Q: What is the target, and where does the binder sit?

A: It is a histidine phosphatase family protein from Cellvibrionales, possibly a single domain of it. A nanobody sits on a site made of short helical stretches, neighbouring loops and a bit of strand. All structures and binding outcomes here are computed, not measured.

Q: Here are the sequences, each numbered sequentially, without an antibody numbering scheme.

Target: MQDLMKQKLRNTYFAMRHGQSEANVAGIIASDPAIGCQQYGLTETGKQQVSTSVQNSSDLGNGVRIMSSDFLRTKETAEIVHSVLKAQNPVQYTKELRERFFGDLNGQSDQHYQDVWNLDQQNADHREYDVESANQVVVRASALIQQLEKQFTNEVFLLVAHGDVLQLLQTWFQNVPASQHRELPHLSTAEIRCLNN

Starting nanobody: QVQLVETGGGLVQAGGSLRLSCAASGNTSGIDIMGWYRQAPGKQRELVAAISTDGYAVYADSVQGRFTISRDNAKNAVYLQMNSLTPEDTAVYFCNARVKRGGDDDLHDQYWGQGTQVTVSS

Folding the sequences together gives this model.
Amino acid sequence: MQDLMKQKLRNTYFAMRHGQSEANVAGIIASDPAIGCQQYGLTETGKQQVSTSVQNSSDLGNGVRIMSSDFLRTKETAEIVHSVLKAQNPVQYTKELRERFFGDLNGQSDQHYQDVWNLDQQNADHREYDVESANQVVVRASALIQQLEKQFTNEVFLLVAHGDVLQLLQTWFQNVPASQHRELPHLSTAEIRCLNN
Amino acid sequence: QVQLVETGGGLVQAGGSLRLSCAASGNTSGIDIMGWYRQAPGKQRELVAAISTDGYAVYADSVQGRFTISRDNAKNAVYLQMNSLTPEDTAVYFCNARVKRGGDDDLHDQYWGQGTQVTVSS
Repeated sequence: MQDLMKQKLRNTYFAMRHGQSEANVAGIIASDPAIGCQQYGLTETGKQQVSTSVQNSSDLGNGVRIMSSDFLRTKETAEIVHSVLKAQNPVQYTKELRERFFGDLNGQSDQHYQDVWNLDQQNADHREYDVESANQVVVRASALIQQLEKQFTNEVFLLVAHGDVLQLLQTWFQNVPASQHRELPHLSTAEIRCLNN
Repeated sequence: QVQLVETGGGLVQAGGSLRLSCAASGNTSGIDIMGWYRQAPGKQRELVAAISTDGYAVYADSVQGRFTISRDNAKNAVYLQMNSLTPEDTAVYFCNARVKRGGDDDLHDQYWGQGTQVTVSS
């Protein structure tokens, strides 16, 4: 992975992980877009988590620009946020914020996440199990940020996405190697966090 | 550690019903998700149903509409009501508890019961 200089960003970026989903309750990896865009939406608990989290946020107002992954669980999260904030801008969906693809591990126990993360620490380019590499995820997620930096200034963005993609995007914001992504603070379901303090 | 004890298995005629019960004991304060899995001879263990602390339930497609999972958080117990049983439901049924590891909701320690046999005769 290239070392990146601390970015001088013109916009403010917040991350939000989707609320608890049906895949979380089932304990399975649901990272295949062919399935995740259609299935495994938010639980009722997840919807409540999202509502509570955005209601308790003092940093987001109706001027926020919401960028979301197109998975069902993130669509549902983003639409709740849009409704609660009475956002003036429509939600924009992008494949660049999709969950990391876990290859052969899709549909299998979420206990397998640790196997992938252990390998990430050794080599952020690995593709064991046909996973999307950690570095590939950083490239696509950061490309979205770079595009937004070209188009906007003095805007507030909320990036609604998933656990691994947001963890890896944090490494780009903090200018640390993607191999260290599990050393950064974990985002809980429905948590909102500023990425460029 | 969490210990899980299943009861309620047995032999039943096709079309019949059974109710499985599972009680958790030990260090139960961190239990997040409870559920039932089953394993038929020569097959992999598969999810039957899981239920969150707040009562949200998910079901395997093969049991949807016939089985109902419920939980009693005060007793640290989970139940599986199995209706309209068929011989394909014959399996060992295992209780499962998932405990969050250090507040990371992507990491769980899993605990398993010893299993209870359900046999559905034609």

The first round swaps in G103D/D105L, both in CDR3. Better or worse than the start?

A: Far worse; predicted binding drops sharply. The binder's Asp105 forms a salt bridge with target Arg17 and hydrogen-bonds to His186 and Thr189, whereas leucine keeps no steady contact. Asp103 adds a backbone hydrogen bond to target Ser188. The lost polar contacts are the likelier cause, though the pair cannot prove it.

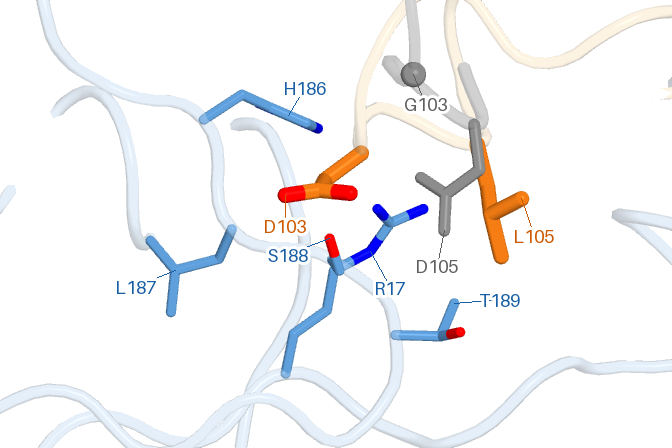
G103D/D105L near target Arg17, His186 and Thr189, with old side chains gray, new ones orange and target residues blue. The close-ups each come from a single predicted structure, whose polar contacts are dashed; the discussion ignores those that don't recur across predictions.

Q: Does D104Q/Q110T leave affinity intact?

A: No, predicted affinity drops. In CDR3, neutral Gln104 still rests against target His186 but loses the hydrogen bond to it and the salt bridge to Arg182. Thr110 gains a hydrogen bond to target Gln111, while binder Arg98 trades its bond to the Val25 backbone for a salt bridge with target Asp110. The gains apparently fall short.

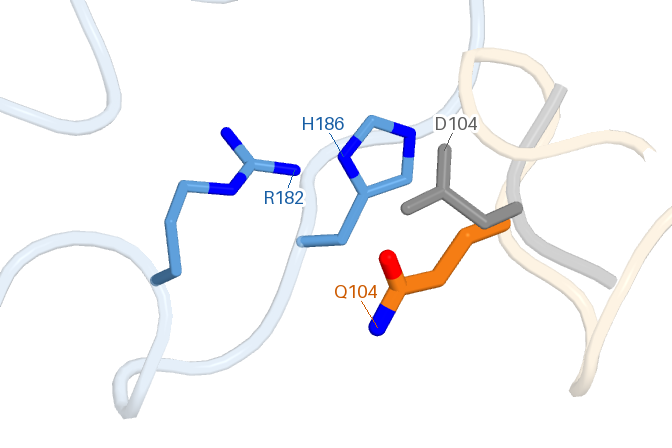
D104Q with target Arg182 and His186.

Q: Is G103D alone favourable?

A: Yes, it is predicted to be favourable, and it becomes the current lead. Both glycine and aspartate only graze target His186, so contacts do not explain the gain. It does point to D105L as the trouble in the first round.

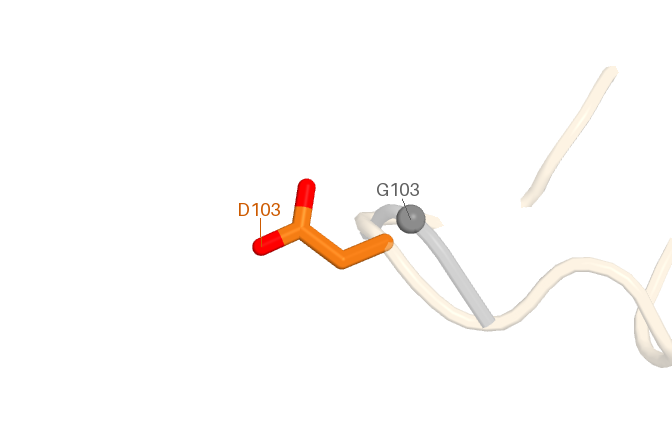
G103D, with no target residue close enough to draw.

Q: Would D105N bind better or worse than the current lead?

A: Worse, by prediction. Asparagine keeps the hydrogen bond to the target's Thr189 backbone but loses the bond to His186 and the salt bridge to Arg17. Its shape resembles aspartate's, so the missing charge probably matters.

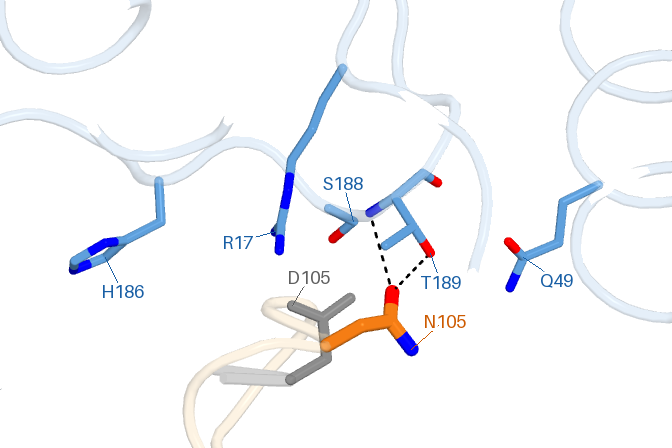
D105N with target Arg17, His186 and Thr189.

Q: Does affinity survive V58I in CDR2?

A: No, modelled affinity falls. Valine nestles against target Glu22, Val25 and Ala26. Isoleucine loses Glu22, and binder Ala50 comes away from Val25, suggesting that even slight extra bulk disturbs the fit.

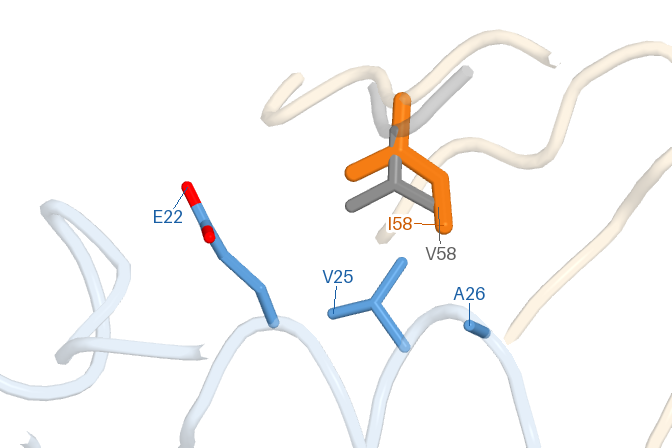
V58I with target Glu22, Val25 and Ala26.

Q: Is R98Q in CDR3 a favourable swap?

A: No, it is predicted to be highly unfavourable. Arginine hydrogen-bonds to the target's Val25 backbone, while the shorter glutamine only brushes Ala26 and Gly27. Despite new contacts further along CDR3, binder Leu47, Ala50 and Val58 all lose packing on Val25 or Ala26. Arginine seems to hold that patch in place.

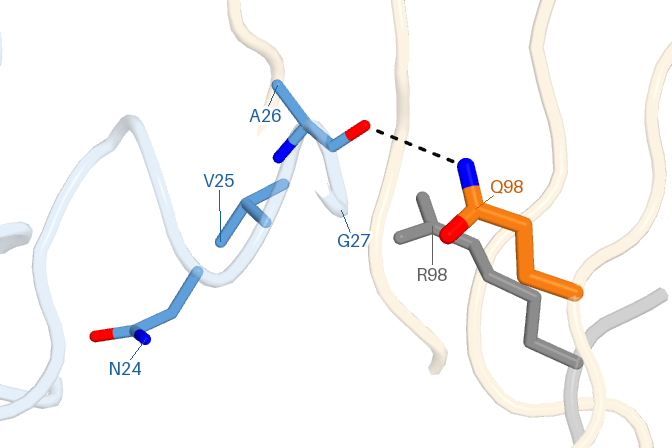
R98Q with target Asn24, Val25, Ala26 and Gly27.

Q: Should I expect better or worse from D105Y?

A: Expect much weaker binding. The ring lies against target His186, Leu187 and Ser188, but aspartate's salt bridge and hydrogen bonds vanish, and binder Asp104 loses its bond to His186. Packing looks a poor substitute for polar pairing here.

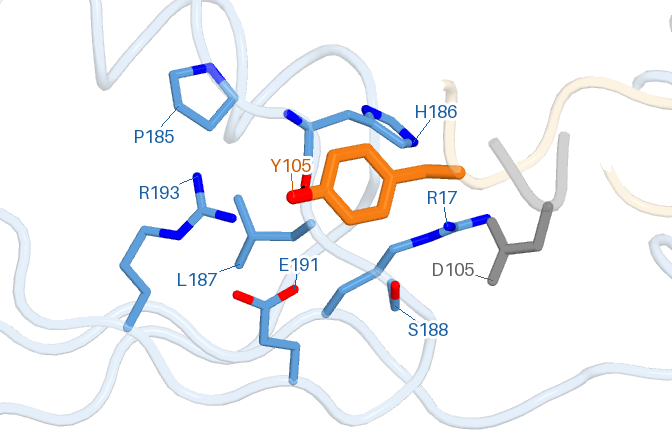
D105Y with target Arg17, His186, Leu187 and Ser188.

Q: Does R98H preserve affinity?

A: No, predicted affinity collapses. The complex has no reliable modelled arrangement, so new contacts cannot be read. Histidine, shorter and mostly neutral, plausibly cannot replace arginine's bond to the target backbone.

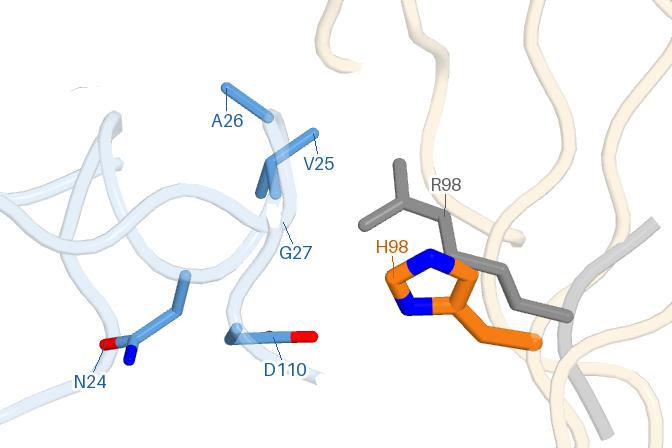
R98H with target Asn24, Val25 and Asp110.

Q: Is R98P/D106E favourable?

A: No, the prediction is strongly unfavourable, again without a trustworthy placement. Proline cannot donate the hydrogen bond that Arg98 does, and glutamate lengthens a CDR3 side chain that pairs with target Arg17. Earlier rounds make Arg98's loss suspect, but D106E cannot be judged separately.

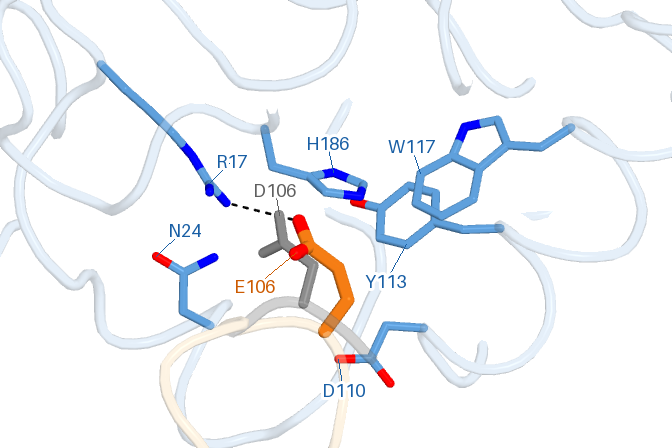
D106E with target Arg17, Trp117 and His186.

Q: Does I33Y/D105N bind better or worse?

A: Better; predicted binding improves, and both swaps enter the current lead. In CDR1, Ile33 touches target Val25, whereas the broader tyrosine also covers Asn24. Asn105 gives up Arg17, His186 and Thr189 and hydrogen-bonds to Ser188 instead. Since D105N alone ranks worse, tyrosine probably supplies the gain.

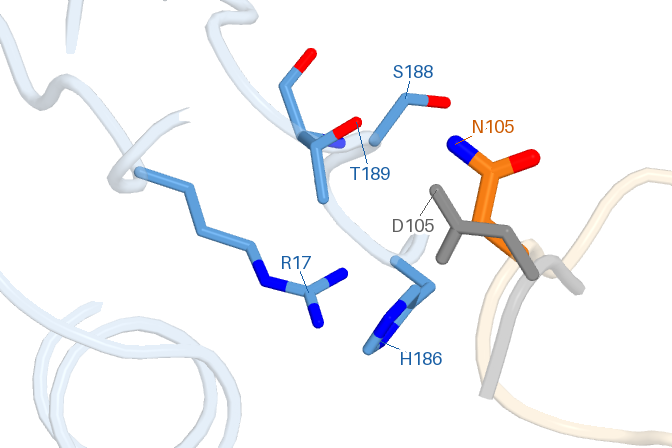
D105N with target Arg17, His186, Ser188 and Thr189.

Q: Does Y33P leave affinity intact?

A: No, computed affinity drops steeply. Proline keeps target Val25 but loses Asn24. Binder Arg98 lets go of both residues' backbones and turns to target Asp110, so the ring may also help position that arginine.

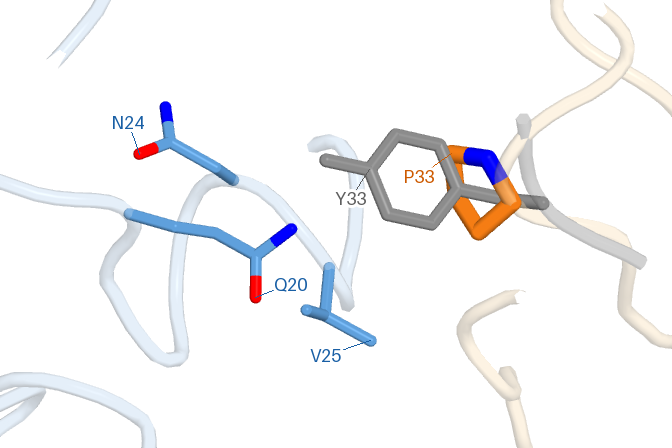
Y33P with target Gln20, Asn24 and Val25.

Q: Is I51L/L107F a favourable pair?

A: No, it is predicted to be very unfavourable. Position 51 in CDR2 hardly reaches target Val25 either way. In CDR3, Leu107 rests on target Trp117, while phenylalanine spreads onto Arg182 and His186, and binder Asp104 loses its hold on both. The ring may crowd it out, though neither swap is seen alone.

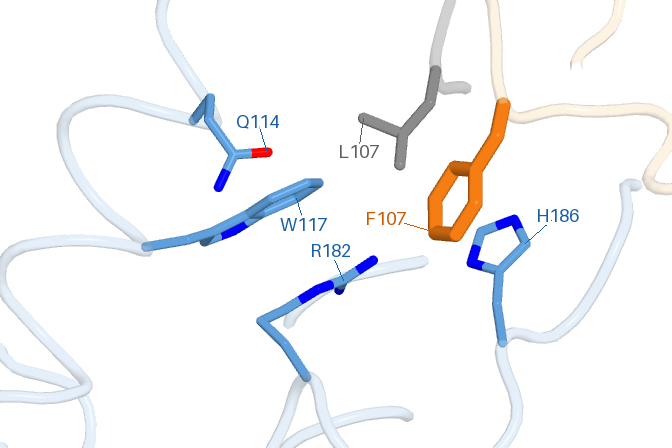
L107F with target Trp117, Arg182 and His186.

Q: Better or worse with Y33R/R98K?

A: Far worse in the prediction, with no dependable binding geometry. Both original side chains engage target Asn24 and Val25. Lysine keeps the charge at 98 but lacks arginine's forked hydrogen-bonding tip, and Arg33 replaces the aromatic ring. Either could be responsible.

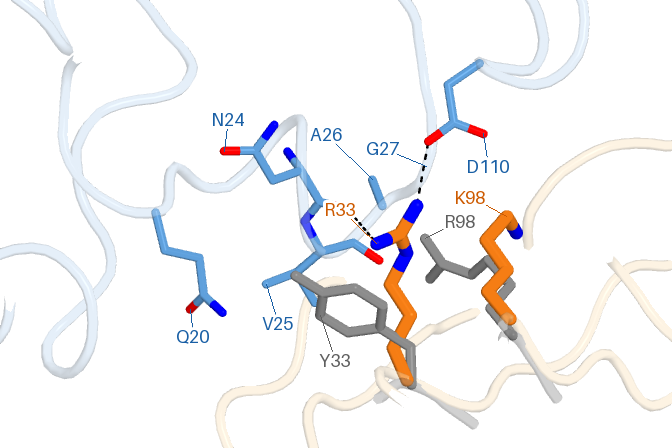
Y33R/R98K with target Asn24, Val25 and Asp110.

Q: Does Y56S in CDR2 maintain affinity?

A: Predicted affinity actually increases, making this the current lead. Tyrosine hydrogen-bonds to target Glu22 and leans on Thr43. Serine gives up Glu22, keeps Thr43 and bonds to both the backbone and side chain of Thr45, while binder Asp54 loses its bond to Thr45. A small hydroxyl side chain seems to suit these threonines.

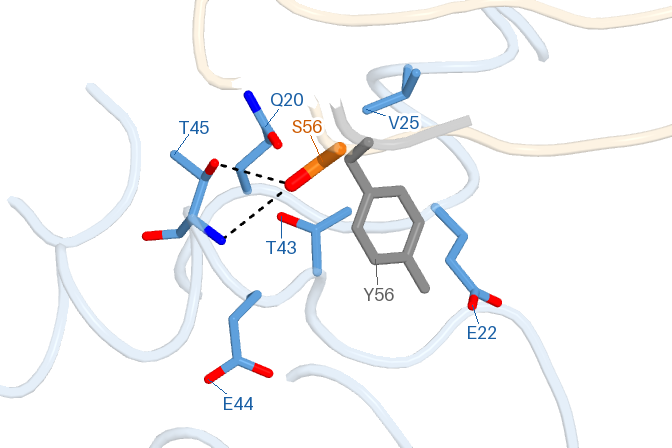
Y56S with target Glu22, Thr43 and Thr45.

Q: Is D104L/D106Y favourable?

A: No, it is modelled as a large loss. The salt bridges from Asp104 to target Arg182 and from Asp106 to Arg17 disappear. Leucine merely touches His186, while tyrosine lies against Trp117, Arg182 and His186 and hydrogen-bonds to Arg182. Together they apparently cannot replace the charge pairing.

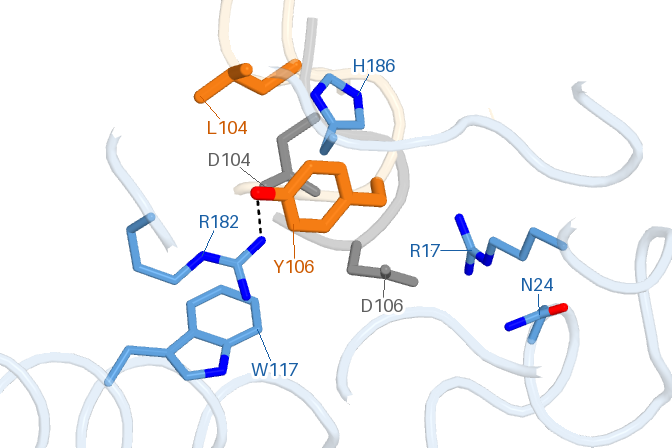
D104L/D106Y with target Arg17, Trp117, Arg182 and His186.

Q: Would S52I in CDR2 bind better or worse?

A: Much worse, as predicted, and its placement is uncertain. Serine only skims target Gln20, Val25 and Thr45, so lost contacts explain little. There may be no room for a branched, nonpolar side chain.

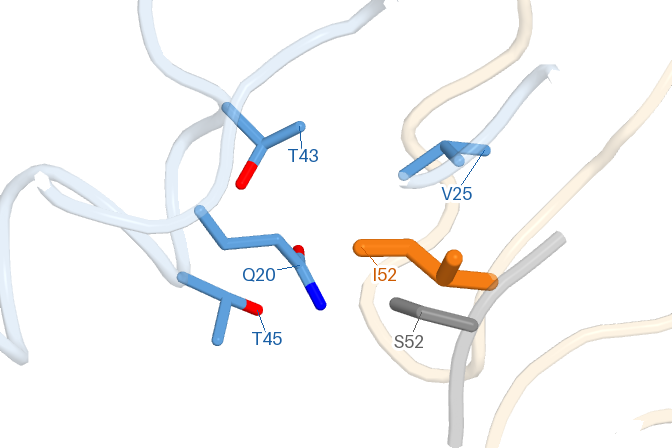
S52I with target Gln20, Val25 and Thr45.

Q: Does affinity hold with S56R?

A: No, predicted affinity plunges, and no credible complex emerges. Serine's bonds to target Thr45 are presumably lost. Size alone is an incomplete explanation, since tyrosine fits here; arginine's charge or flexibility may contribute.

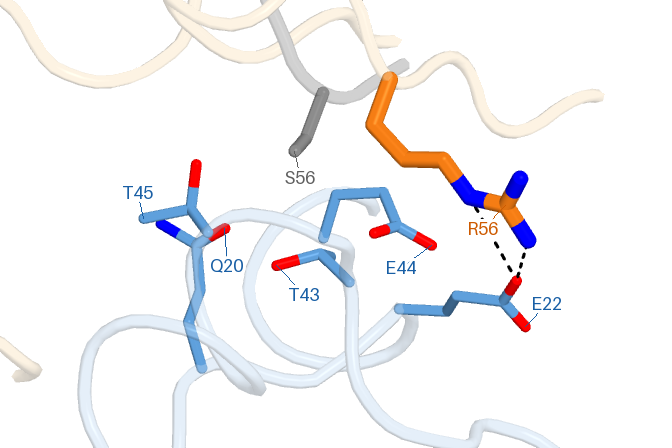
S56R with target Glu22, Thr43 and Thr45.

Q: Is D104I/Q110Y a favourable change?

A: No, it is computed to be strongly unfavourable. Ile104 abandons target Arg182 and His186 and only grazes Gln114 and Trp117. Tyr110 stays against target Gln111 but hydrogen-bonds to Asp110 instead. Losing Asp104 is the likelier cause, though it is never swapped alone.

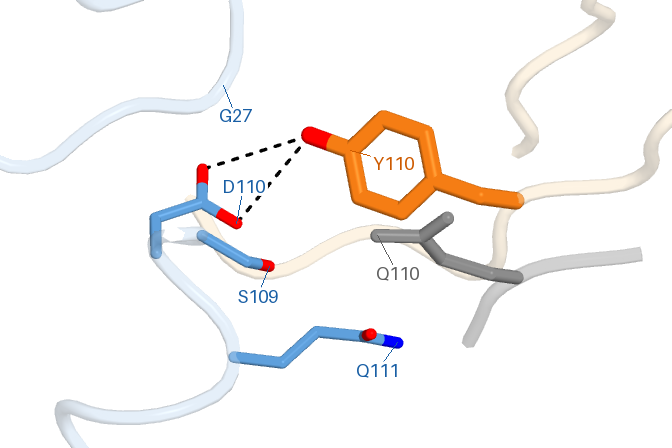
Q110Y with target Asp110 and Gln111.

Q: Which design comes out best?

A: The one carrying I33Y/Y56S/G103D/D105N. It is predicted to bind far better than the start, with a confidently modelled interface.

Final nanobody: QVQLVETGGGLVQAGGSLRLSCAASGNTSGIDYMGWYRQAPGKQRELVAAISTDGSAVYADSVQGRFTISRDNAKNAVYLQMNSLTPEDTAVYFCNARVKRGDDNDLHDQYWGQGTQVTVSS

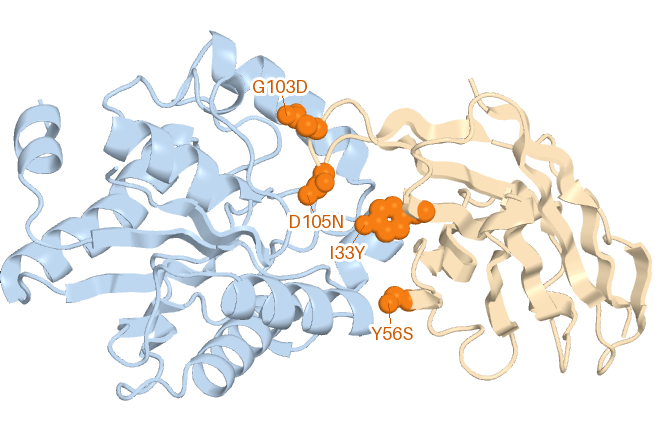
The final complex, target pale blue and binder pale orange, with side chains that differ from the start as orange spheres.

Q: What does this target want from a binder?

A: Around target Asn24, Val25 and Ala26, the predictions favor Arg98 bonding to the backbone, Tyr33 covering the surface, and Val58 packing alongside Leu47 and Ala50. Near target Thr43 and Thr45, they favor small, polar Ser56, with Ser52 left alone.

Facing the target's arginines, they favor an acidic CDR3: Asp104 for Arg182 and Asp106 for Arg17, although that evidence comes from paired swaps. Asp103 helps for unclear reasons. Position 105 suits a short polar residue: aspartate beats asparagine in direct comparison, but asparagine is tolerated alongside Tyr33. Leu107 covers target Trp117, and Gln110 bonds to target Gln111.

The predictions argue against replacing Arg98, putting proline at 33 or arginine at 56, adding bulk at 52, 58 or possibly 107, and trading CDR3's aspartates for aliphatic or aromatic side chains.